Designing a minibinder against a DsrE family protein

The surface covered by this binder belongs to a DsrE family protein from the Terrabacteria group. It consists of one face of a helix, a neighbouring strand and the loops around them. The binder was a helical chain of 64 residues.

Target sequence: MKLLVHSATGPENPTRAALALLVARTAADEGHDVRVFFAGDAVHLVREATATAVNGLGTGNVAEHMAALRGAGVTLHLSGMSSKARGIEGGDGTELCPPAKLIELAAWADTTLTSERMRLSPPPQGLGQASLQPRRRLVSPDRCSLDPA

Starting binder sequence: QKSALLRIFISVLKRMQKRKEEGLFSDEQVEEMFDEFEEMFEDFLDDEDLKIMREAFEKFFKKN

Backbone model:
Amino acid sequence: MKLLVHSATGPENPTRAALALLVARTAADEGHDVRVFFAGDAVHLVREATATAVNGLGTGNVAEHMAALRGAGVTLHLSGMSSKARGIEGGDGTELCPPAKLIELAAWADTTLTSERMRLSPPPQGLGQASLQPRRRLVSPDRCSLDPA
Amino acid sequence: QKSALLRIFISVLKRMQKRKEEGLFSDEQVEEMFDEFEEMFEDFLDDEDLKIMREAFEKFFKKN
């Protein structure tokens, strides 16, 4: 099958970042036509030092998955906008892409798997609700990823 | 294409189970990971295939 793996998950969620690549790698090993598109924080994963340090729980190491994908001839596409914003220049078997490329890849694919959903976590019960801080902490109940539900 | 996607899922689970057998993760960690995995696939599979995915996960990780 023609499979697009679209990932916007970076080192902030190692298990999900590695899972997307494990899925892509597994499909490629089984002879499927696989293409990968990194957007958002996932573009960081193309840096070798970052990929080496990202270990998913049960889903493996990102650098190992990246090496397998490159060895299988899988094109690793990067959002040009996401990469520019994060100082990622591509190279090493990656292709910097305009936004229209993602649409083209989605039309090409028989199936698109997306890894961008963020898991909700309850806020910590620190000082009760009396935090009184004028701005939210990263894990507060109304953090900006305020989980729309 | 659903059959191909389900086979890919089963193959991924087998690779993850091999890592569990090597002592790389706990059962609680695997449950968290399955939640992420299910969210990736749930929009592409019908209820029958999602049931197959859940049953396969339980066989590979929760009973072994």

Nothing was measured in a laboratory, so every structure and every effect described here was computed. Each design was built from the best design so far and compared with it.

1. The first design put tryptophan in place of the binder's Val12, threonine in place of Met33 and tryptophan in place of Glu36, and it was predicted to diminish binding sharply. No reliable placement on the target emerged. Val12, in the first helix, had rested against the target's Leu22, Val23 and Thr26. In the second helix, Met33 had touched target Gly58, and Glu36 had formed a salt bridge with target Arg16. Crowding by tryptophan was plausible, but no single change could be blamed.

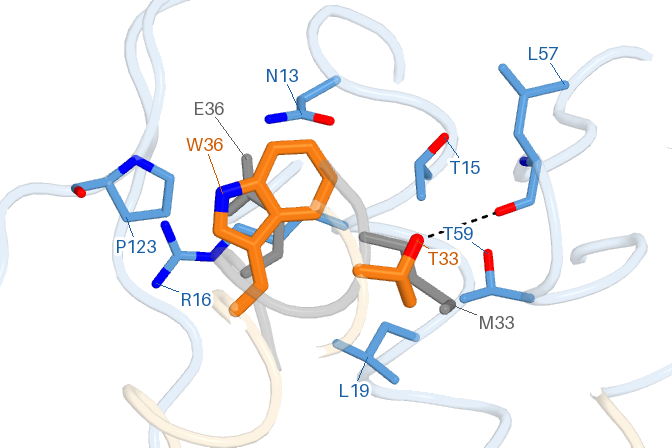
Tryptophan in place of Glu36 and threonine in place of Met33 are shown with target Arg16, Leu19 and Leu57, with old side chains gray, new ones orange and target residues blue. Dashes in these pictures mark polar contacts in a single prediction; the text goes by what most predictions agree on, which may be fewer bonds.

2. With phenylalanine in place of Glu36, methionine in place of Phe37 and tyrosine in place of Phe41, all in the second helix, predicted binding was diminished. Phe36 lay against the target's Asn13, Thr15 and Arg16 but could form no salt bridge. Met37 still reached target Leu19, while Tyr41 kept target Leu113 and lost Val23. The binder also moved, perhaps to accommodate the larger rings.

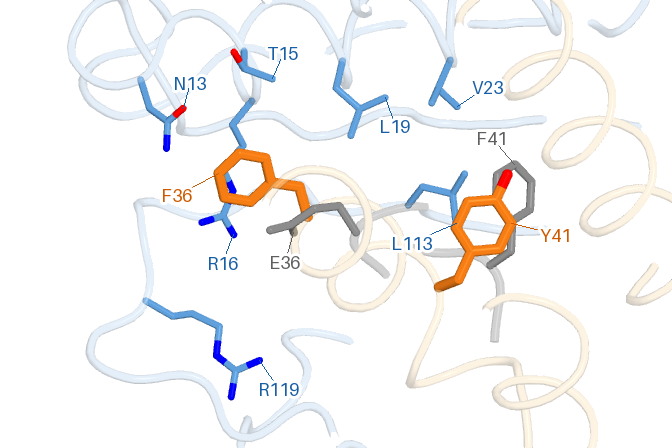
Phenylalanine in place of Glu36 and tyrosine in place of Phe41 are shown with target Arg16, Val23 and Leu113.

3. Asparagine in place of Gln1, tyrosine in place of Arg19 and leucine in place of Glu36 were together predicted to boost binding. The binder's first residue moved from target Asp110 to Met1. Arg19, in the first helix, had touched target Gly60 while sitting near the like charge of Arg25. Tyrosine removed that possible repulsion and spread across the target's Leu22, Gly58, Thr59 and Gly60. Leu36 traded the salt bridge for contact with target Thr15, Arg16 and Leu19. Broader uncharged contact may have explained the gain, and all three changes were carried forward.

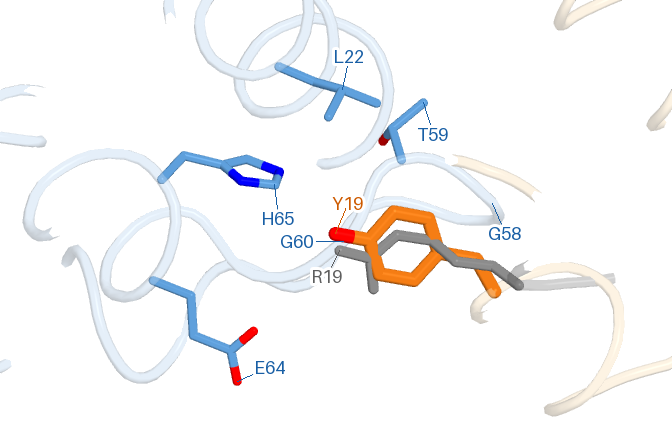
Tyrosine in place of Arg19 is shown with target Leu22, Gly58, Thr59 and Gly60.

4. Arginine in place of Phe41, on its own, was predicted to diminish binding. The ring had leaned on the target's Leu113, which arginine only grazed. The binder resettled, gaining some contacts elsewhere but losing the one between its Ala4 and target Met1. A charged side chain seemed a poor partner for this nonpolar part of the strand.

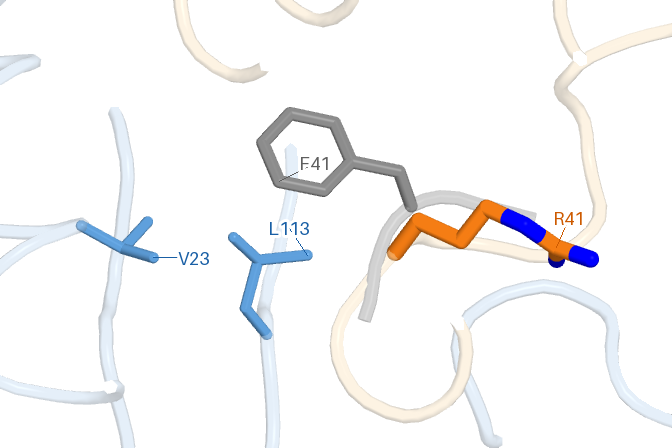
Arginine in place of Phe41 is shown with target Val23 and Leu113.

5. Next came asparagine in place of Leu5, valine in place of Ile8 and lysine in place of Arg15, which were predicted to diminish binding greatly. The complex could not be modelled with confidence. Along the first helix, Leu5 had covered the target's Met1, Thr111 and Leu113, and Ile8 had met Ala27 and His32. Arg15 had hydrogen-bonded to target Thr26 and formed a salt bridge with Asp29. Lysine kept the charge, but shortening all three side chains probably removed too much support.

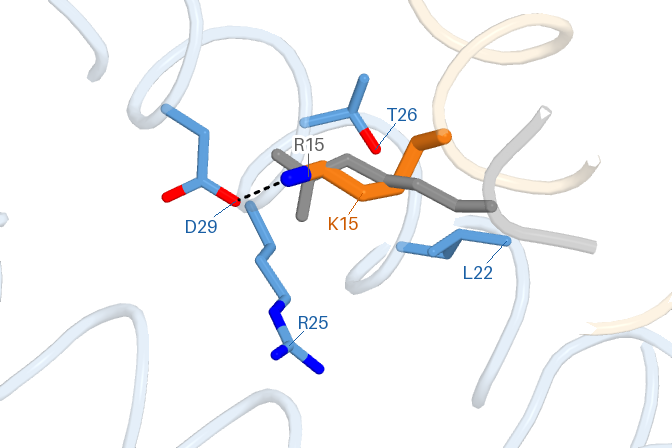
Lysine in place of Arg15 is shown with target Leu22, Arg25, Thr26 and Asp29.

6. Tyrosine in place of Ser11, asparagine in place of Tyr19 and valine in place of Phe37 left predicted binding essentially unchanged. Tyr11 touched the target's Glu30 without serine's hydrogen bond. Asn19 covered less of the target's loop but hydrogen-bonded to the backbone of Gly58, and Val37 still met target Leu19. Gains and losses may have cancelled, and the changes were not kept.

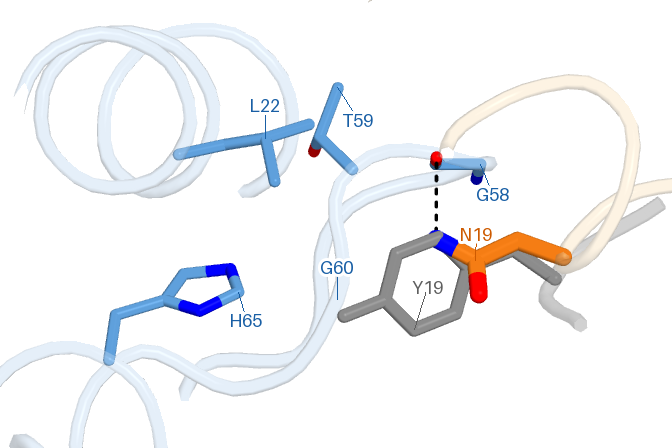
Asparagine in place of Tyr19 is shown with target Gly58, Thr59 and Gly60.

7. For tyrosine in place of Leu5, serine in place of Val12 and phenylalanine in place of Met40, the prediction was greatly diminished binding. No dependable arrangement was found. All three positions had made largely nonpolar contacts, with Met40 reaching from the second helix to the target's Ala20, Val23, Leu113 and Ser115. Rigid rings may have fitted badly where flexible chains had lain, and serine offered little nonpolar surface.

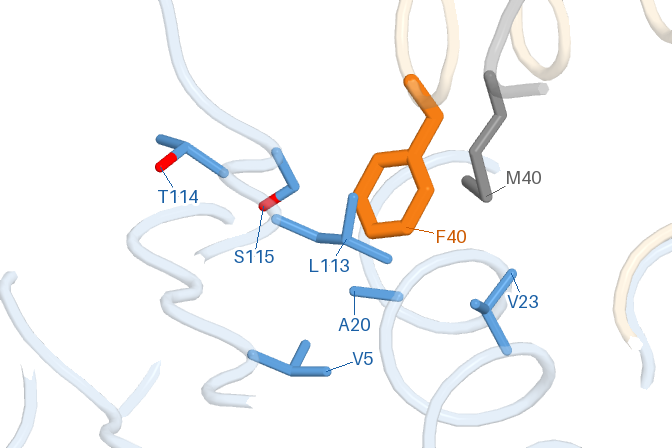
Phenylalanine in place of Met40 is shown with target Ala20, Val23, Leu113 and Ser115.

8. Alanine in place of Lys2, isoleucine in place of Ala4 and alanine in place of Glu55 were predicted to boost binding. Ile4, early in the first helix, met the target's Met1 as alanine had, presumably with more nonpolar surface. Position 2 and position 55, in the third helix, had no lasting contact with the target before or after. Alanine there might have steadied the helices, though the contributions could not be separated. This became the best design so far.

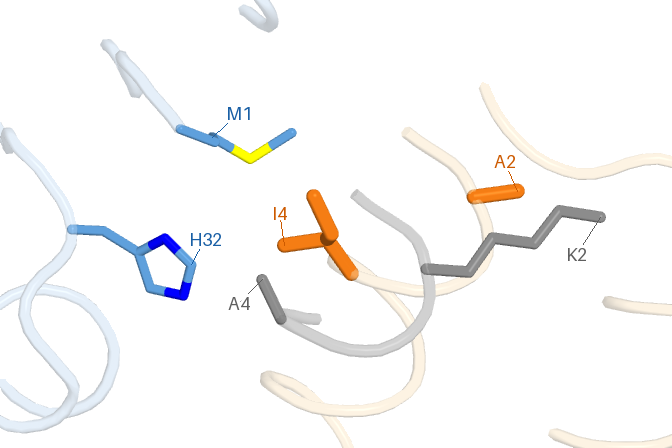
Isoleucine in place of Ala4 and alanine in place of Lys2 are shown with target Met1 and His32.

9. Glutamine in place of Asp27, tryptophan in place of Arg54 and aspartate in place of Glu58 diminished predicted binding. None of these binder positions, in the second and third helices, held a consistent contact with the target before or after. The binder's Met33 newly touched target Thr59, but the contacts did not explain the loss.

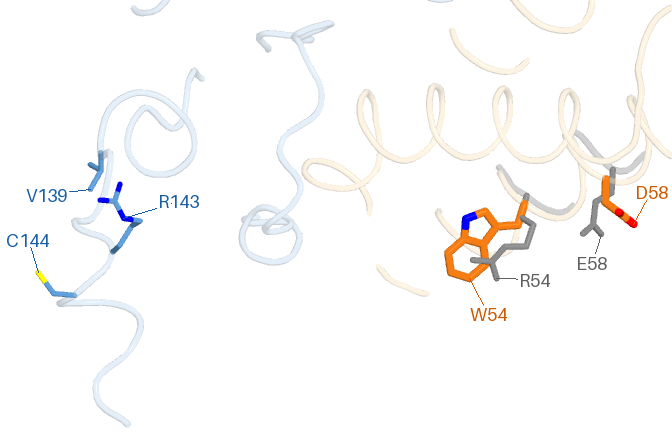
Tryptophan in place of Arg54 and aspartate in place of Glu58 are shown with target Val139, Arg143 and Cys144.

10. A design with tryptophan in place of Ile4, tyrosine in place of Ile8 and lysine in place of Glu31 was predicted to diminish binding steeply. Its position on the target was left uncertain. Ile4 had lain against target Met1, and Ile8 against Ala27 and His32, whereas Glu31 had no regular partner there. Two large rings on neighbouring helical turns may have been too bulky.

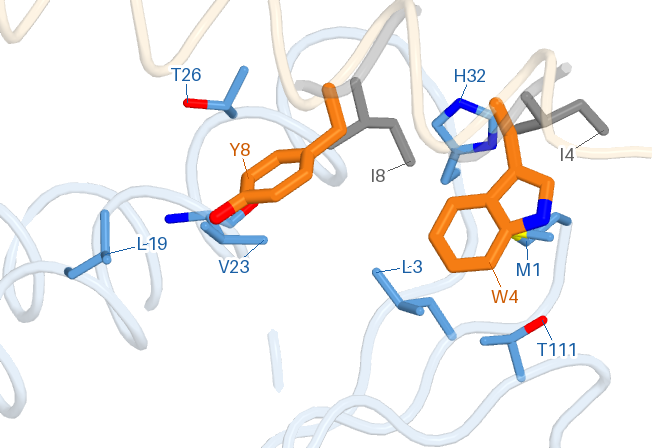
Tyrosine in place of Ile8 and tryptophan in place of Ile4, overlaid on the earlier design's placement, are shown with target Met1, Thr26 and His32.

11. Valine in place of Asn1, at the binder's tip, was predicted to diminish binding. Both residues touched the target's Met1, but only asparagine hydrogen-bonded to Thr111. The binder changed position, and its Phe41 parted from target Leu113. Losing the polar link probably loosened this end of the interface.

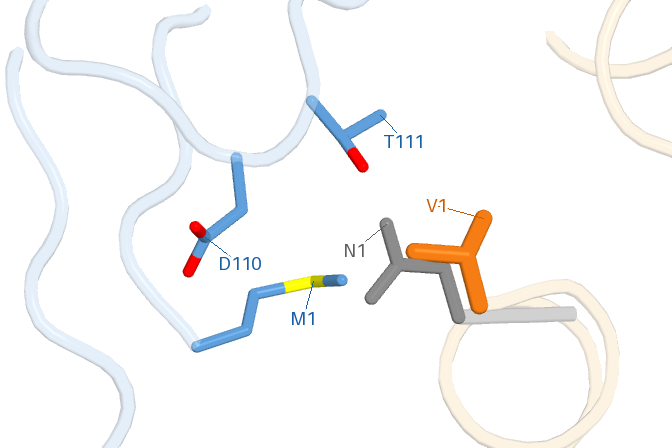
Valine in place of Asn1 is shown with target Met1, Asp110 and Thr111.

12. Combining glutamate in place of Val12, serine in place of Glu31 and lysine in place of Phe34 was predicted to diminish binding severely. No trustworthy complex resulted. Of the three original residues, only Val12 had held a contact with the target, and a charge beside target Leu22 and Val23 would be costly to bury. Losing Phe34 might also have disturbed the binder's own fold.

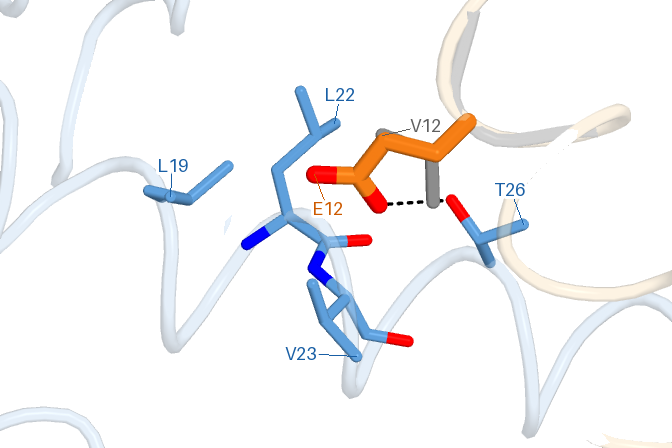
Glutamate in place of Val12 is shown with target Leu19, Leu22, Val23 and Thr26.

13. Aspartate in place of Glu42, in the second helix, diminished predicted binding. Glutamate had formed salt bridges with the target's Arg119 and Arg135, while aspartate held no lasting contact. The charge was the same, so the side chain, one carbon shorter, probably lacked the reach.

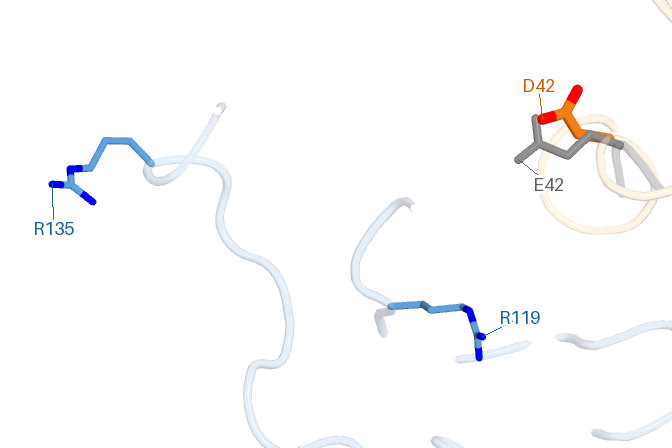
Aspartate in place of Glu42 is shown with target Arg119 and Arg135.

14. Threonine in place of Ser11, tryptophan in place of Asp27 and tyrosine in place of Glu31 were predicted to diminish binding. Thr11 kept the hydrogen bond to target Glu30 and added contact with Thr26. Tyr31 reached target Leu138, Trp27 found no partner, and the binder sat differently. The added contacts did not account for the result.

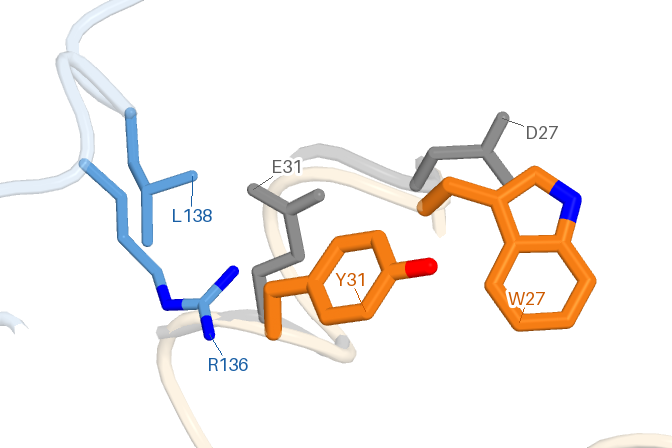
Tyrosine in place of Glu31 and tryptophan in place of Asp27 are shown with target Arg136 and Leu138, with the old binder overlaid on the new placement.

15. With methionine in place of Ile4, glutamine in place of Leu5 and aspartate in place of Glu38, predicted binding was diminished. Met4 still touched the target's Met1, and position 38 stayed out of regular contact. Gln5, however, kept only target Thr111, giving up Met1 and Leu113. The binder slid, and its Met40 left target Val23. A polar amide at position 5 was the likeliest cause, although it was not tested alone.

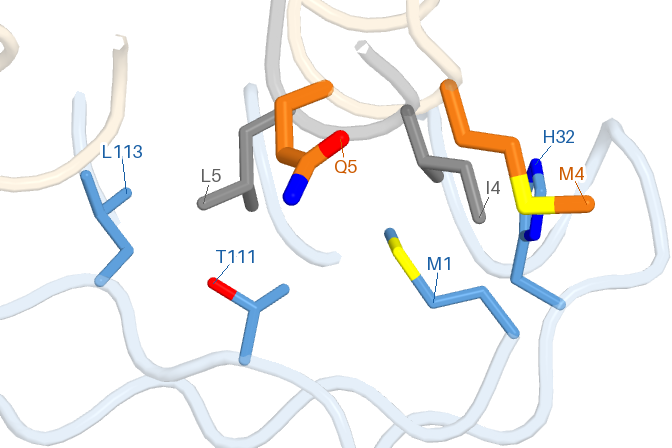
Glutamine in place of Leu5 and methionine in place of Ile4 are shown with target Met1, Thr111 and Leu113.

16. Histidine in place of Tyr19, valine in place of Met40 and glutamine in place of Arg54 were predicted to diminish binding. His19 preserved tyrosine's contacts with the target's loop, and position 54 remained unengaged. Val40 touched target Leu19 instead of Ala20, Val23 and Leu113. As the binder moved, its Phe37 and Phe41 also lost their partners. Valine may have been too short to bridge the target's helix and strand.

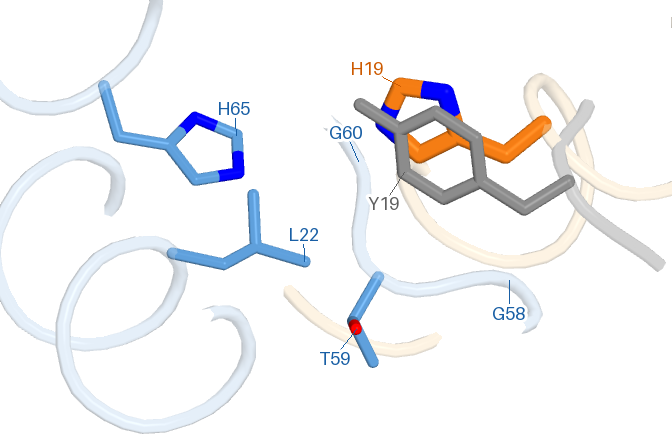
Histidine in place of Tyr19 is shown with target Gly58, Thr59 and Gly60.

17. Phenylalanine in place of Val12 was predicted to diminish binding sharply. No convincing placement remained, and here one change was responsible. The space against the target's Leu22, Val23 and Thr26 apparently suited a compact nonpolar side chain. That reading also fitted the designs carrying tryptophan, serine or glutamate here, though each had other changes.

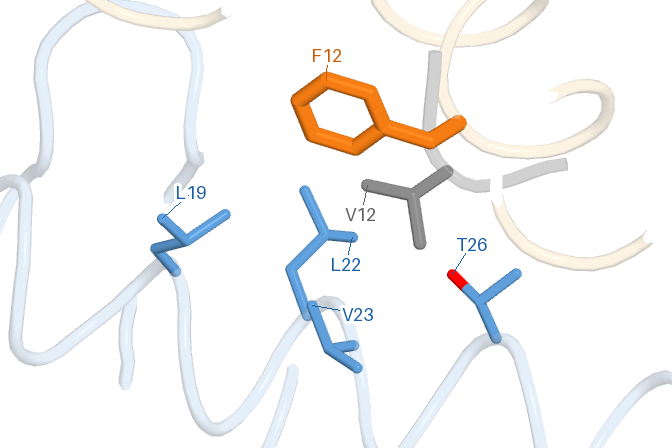
Phenylalanine in place of Val12 is shown with target Leu22, Val23 and Thr26.

18. Glutamate in place of Asp35, in the second helix, made no appreciable difference to predicted binding. Aspartate had brushed the target's Arg137, and glutamate rested against Val139. This peripheral contact seemed to matter little, and Asp35 was retained.

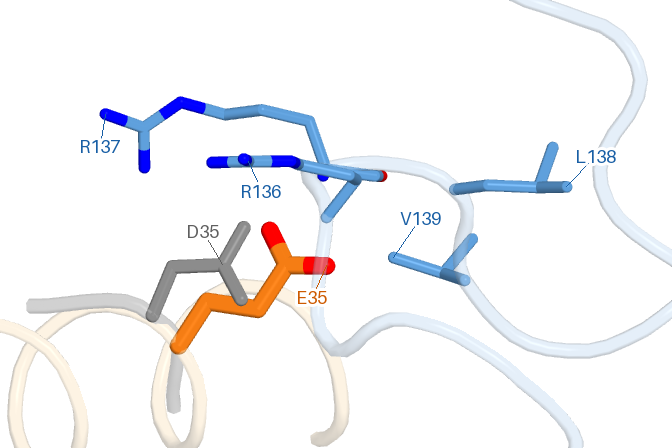
Glutamate in place of Asp35 is shown with target Arg137 and Val139.

19. Histidine in place of Phe44, in the loop after the second helix, was predicted to boost binding. Phenylalanine had lain along the target's Thr111, Thr112 and Leu113. Histidine stayed against Thr111, lost Leu113 and hydrogen-bonded to the backbone of Thr112. Satisfying a polar group on the strand appeared to be worth more than the nonpolar contact given up, and the change was kept.

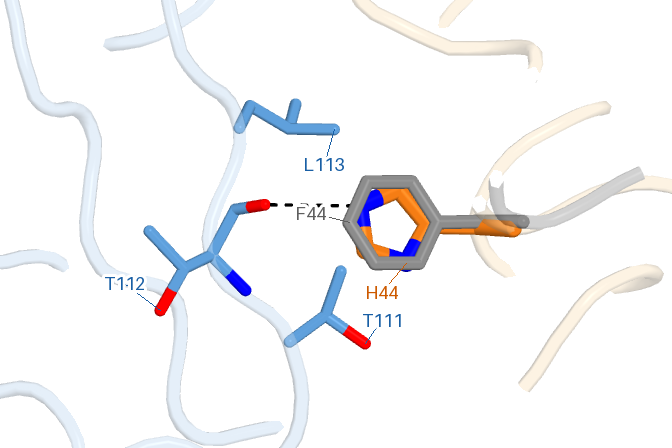
Histidine in place of Phe44 is shown with target Thr111, Thr112 and Leu113.

That design was the best overall, with a confidently modelled interface and far stronger predicted binding than the start. It carried Asn1, Ala2, Ile4, Tyr19, Leu36, His44 and Ala55.

Final binder sequence: NASILLRIFISVLKRMQKYKEEGLFSDEQVEEMFDLFEEMFEDHLDDEDLKIMRAAFEKFFKKN

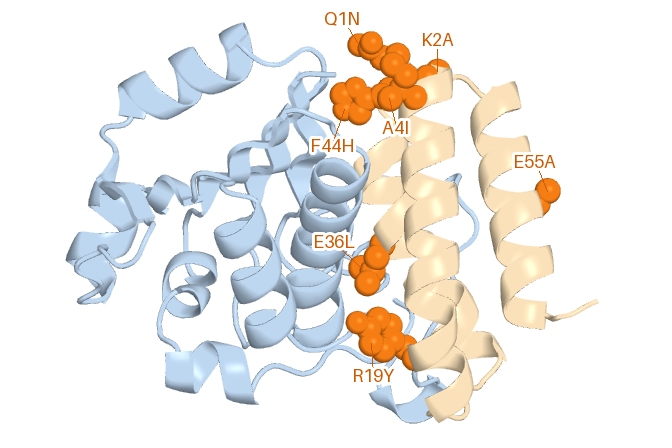
The whole final complex is shown with the target pale blue, the binder pale orange and the side chains that differ from the start as orange spheres.

What did this target want from a binder? The predictions favored a closely fitted nonpolar centre. Binder Val12 sat on the target's helix, and Phe41 met Leu113 on its strand, each supported by a single-change comparison. Leu5, Ile8 and Met40 filled out that centre, although they were only altered alongside other positions. Isoleucine at 4, tyrosine at 19 and leucine at 36 arrived in favorable combinations, so their individual worth remained uncertain.

Around the rim, the predictions favored well-placed polar groups. Binder His44 bonded to the backbone of target Thr112, and Arg15 paired with target Asp29. Asparagine at 1 and glutamate at 42 outperformed their replacements, though their contacts were not evident in the final model. The things to avoid were extra bulk at position 12, charged or polar side chains in the nonpolar centre, and side chains too short to reach their partners.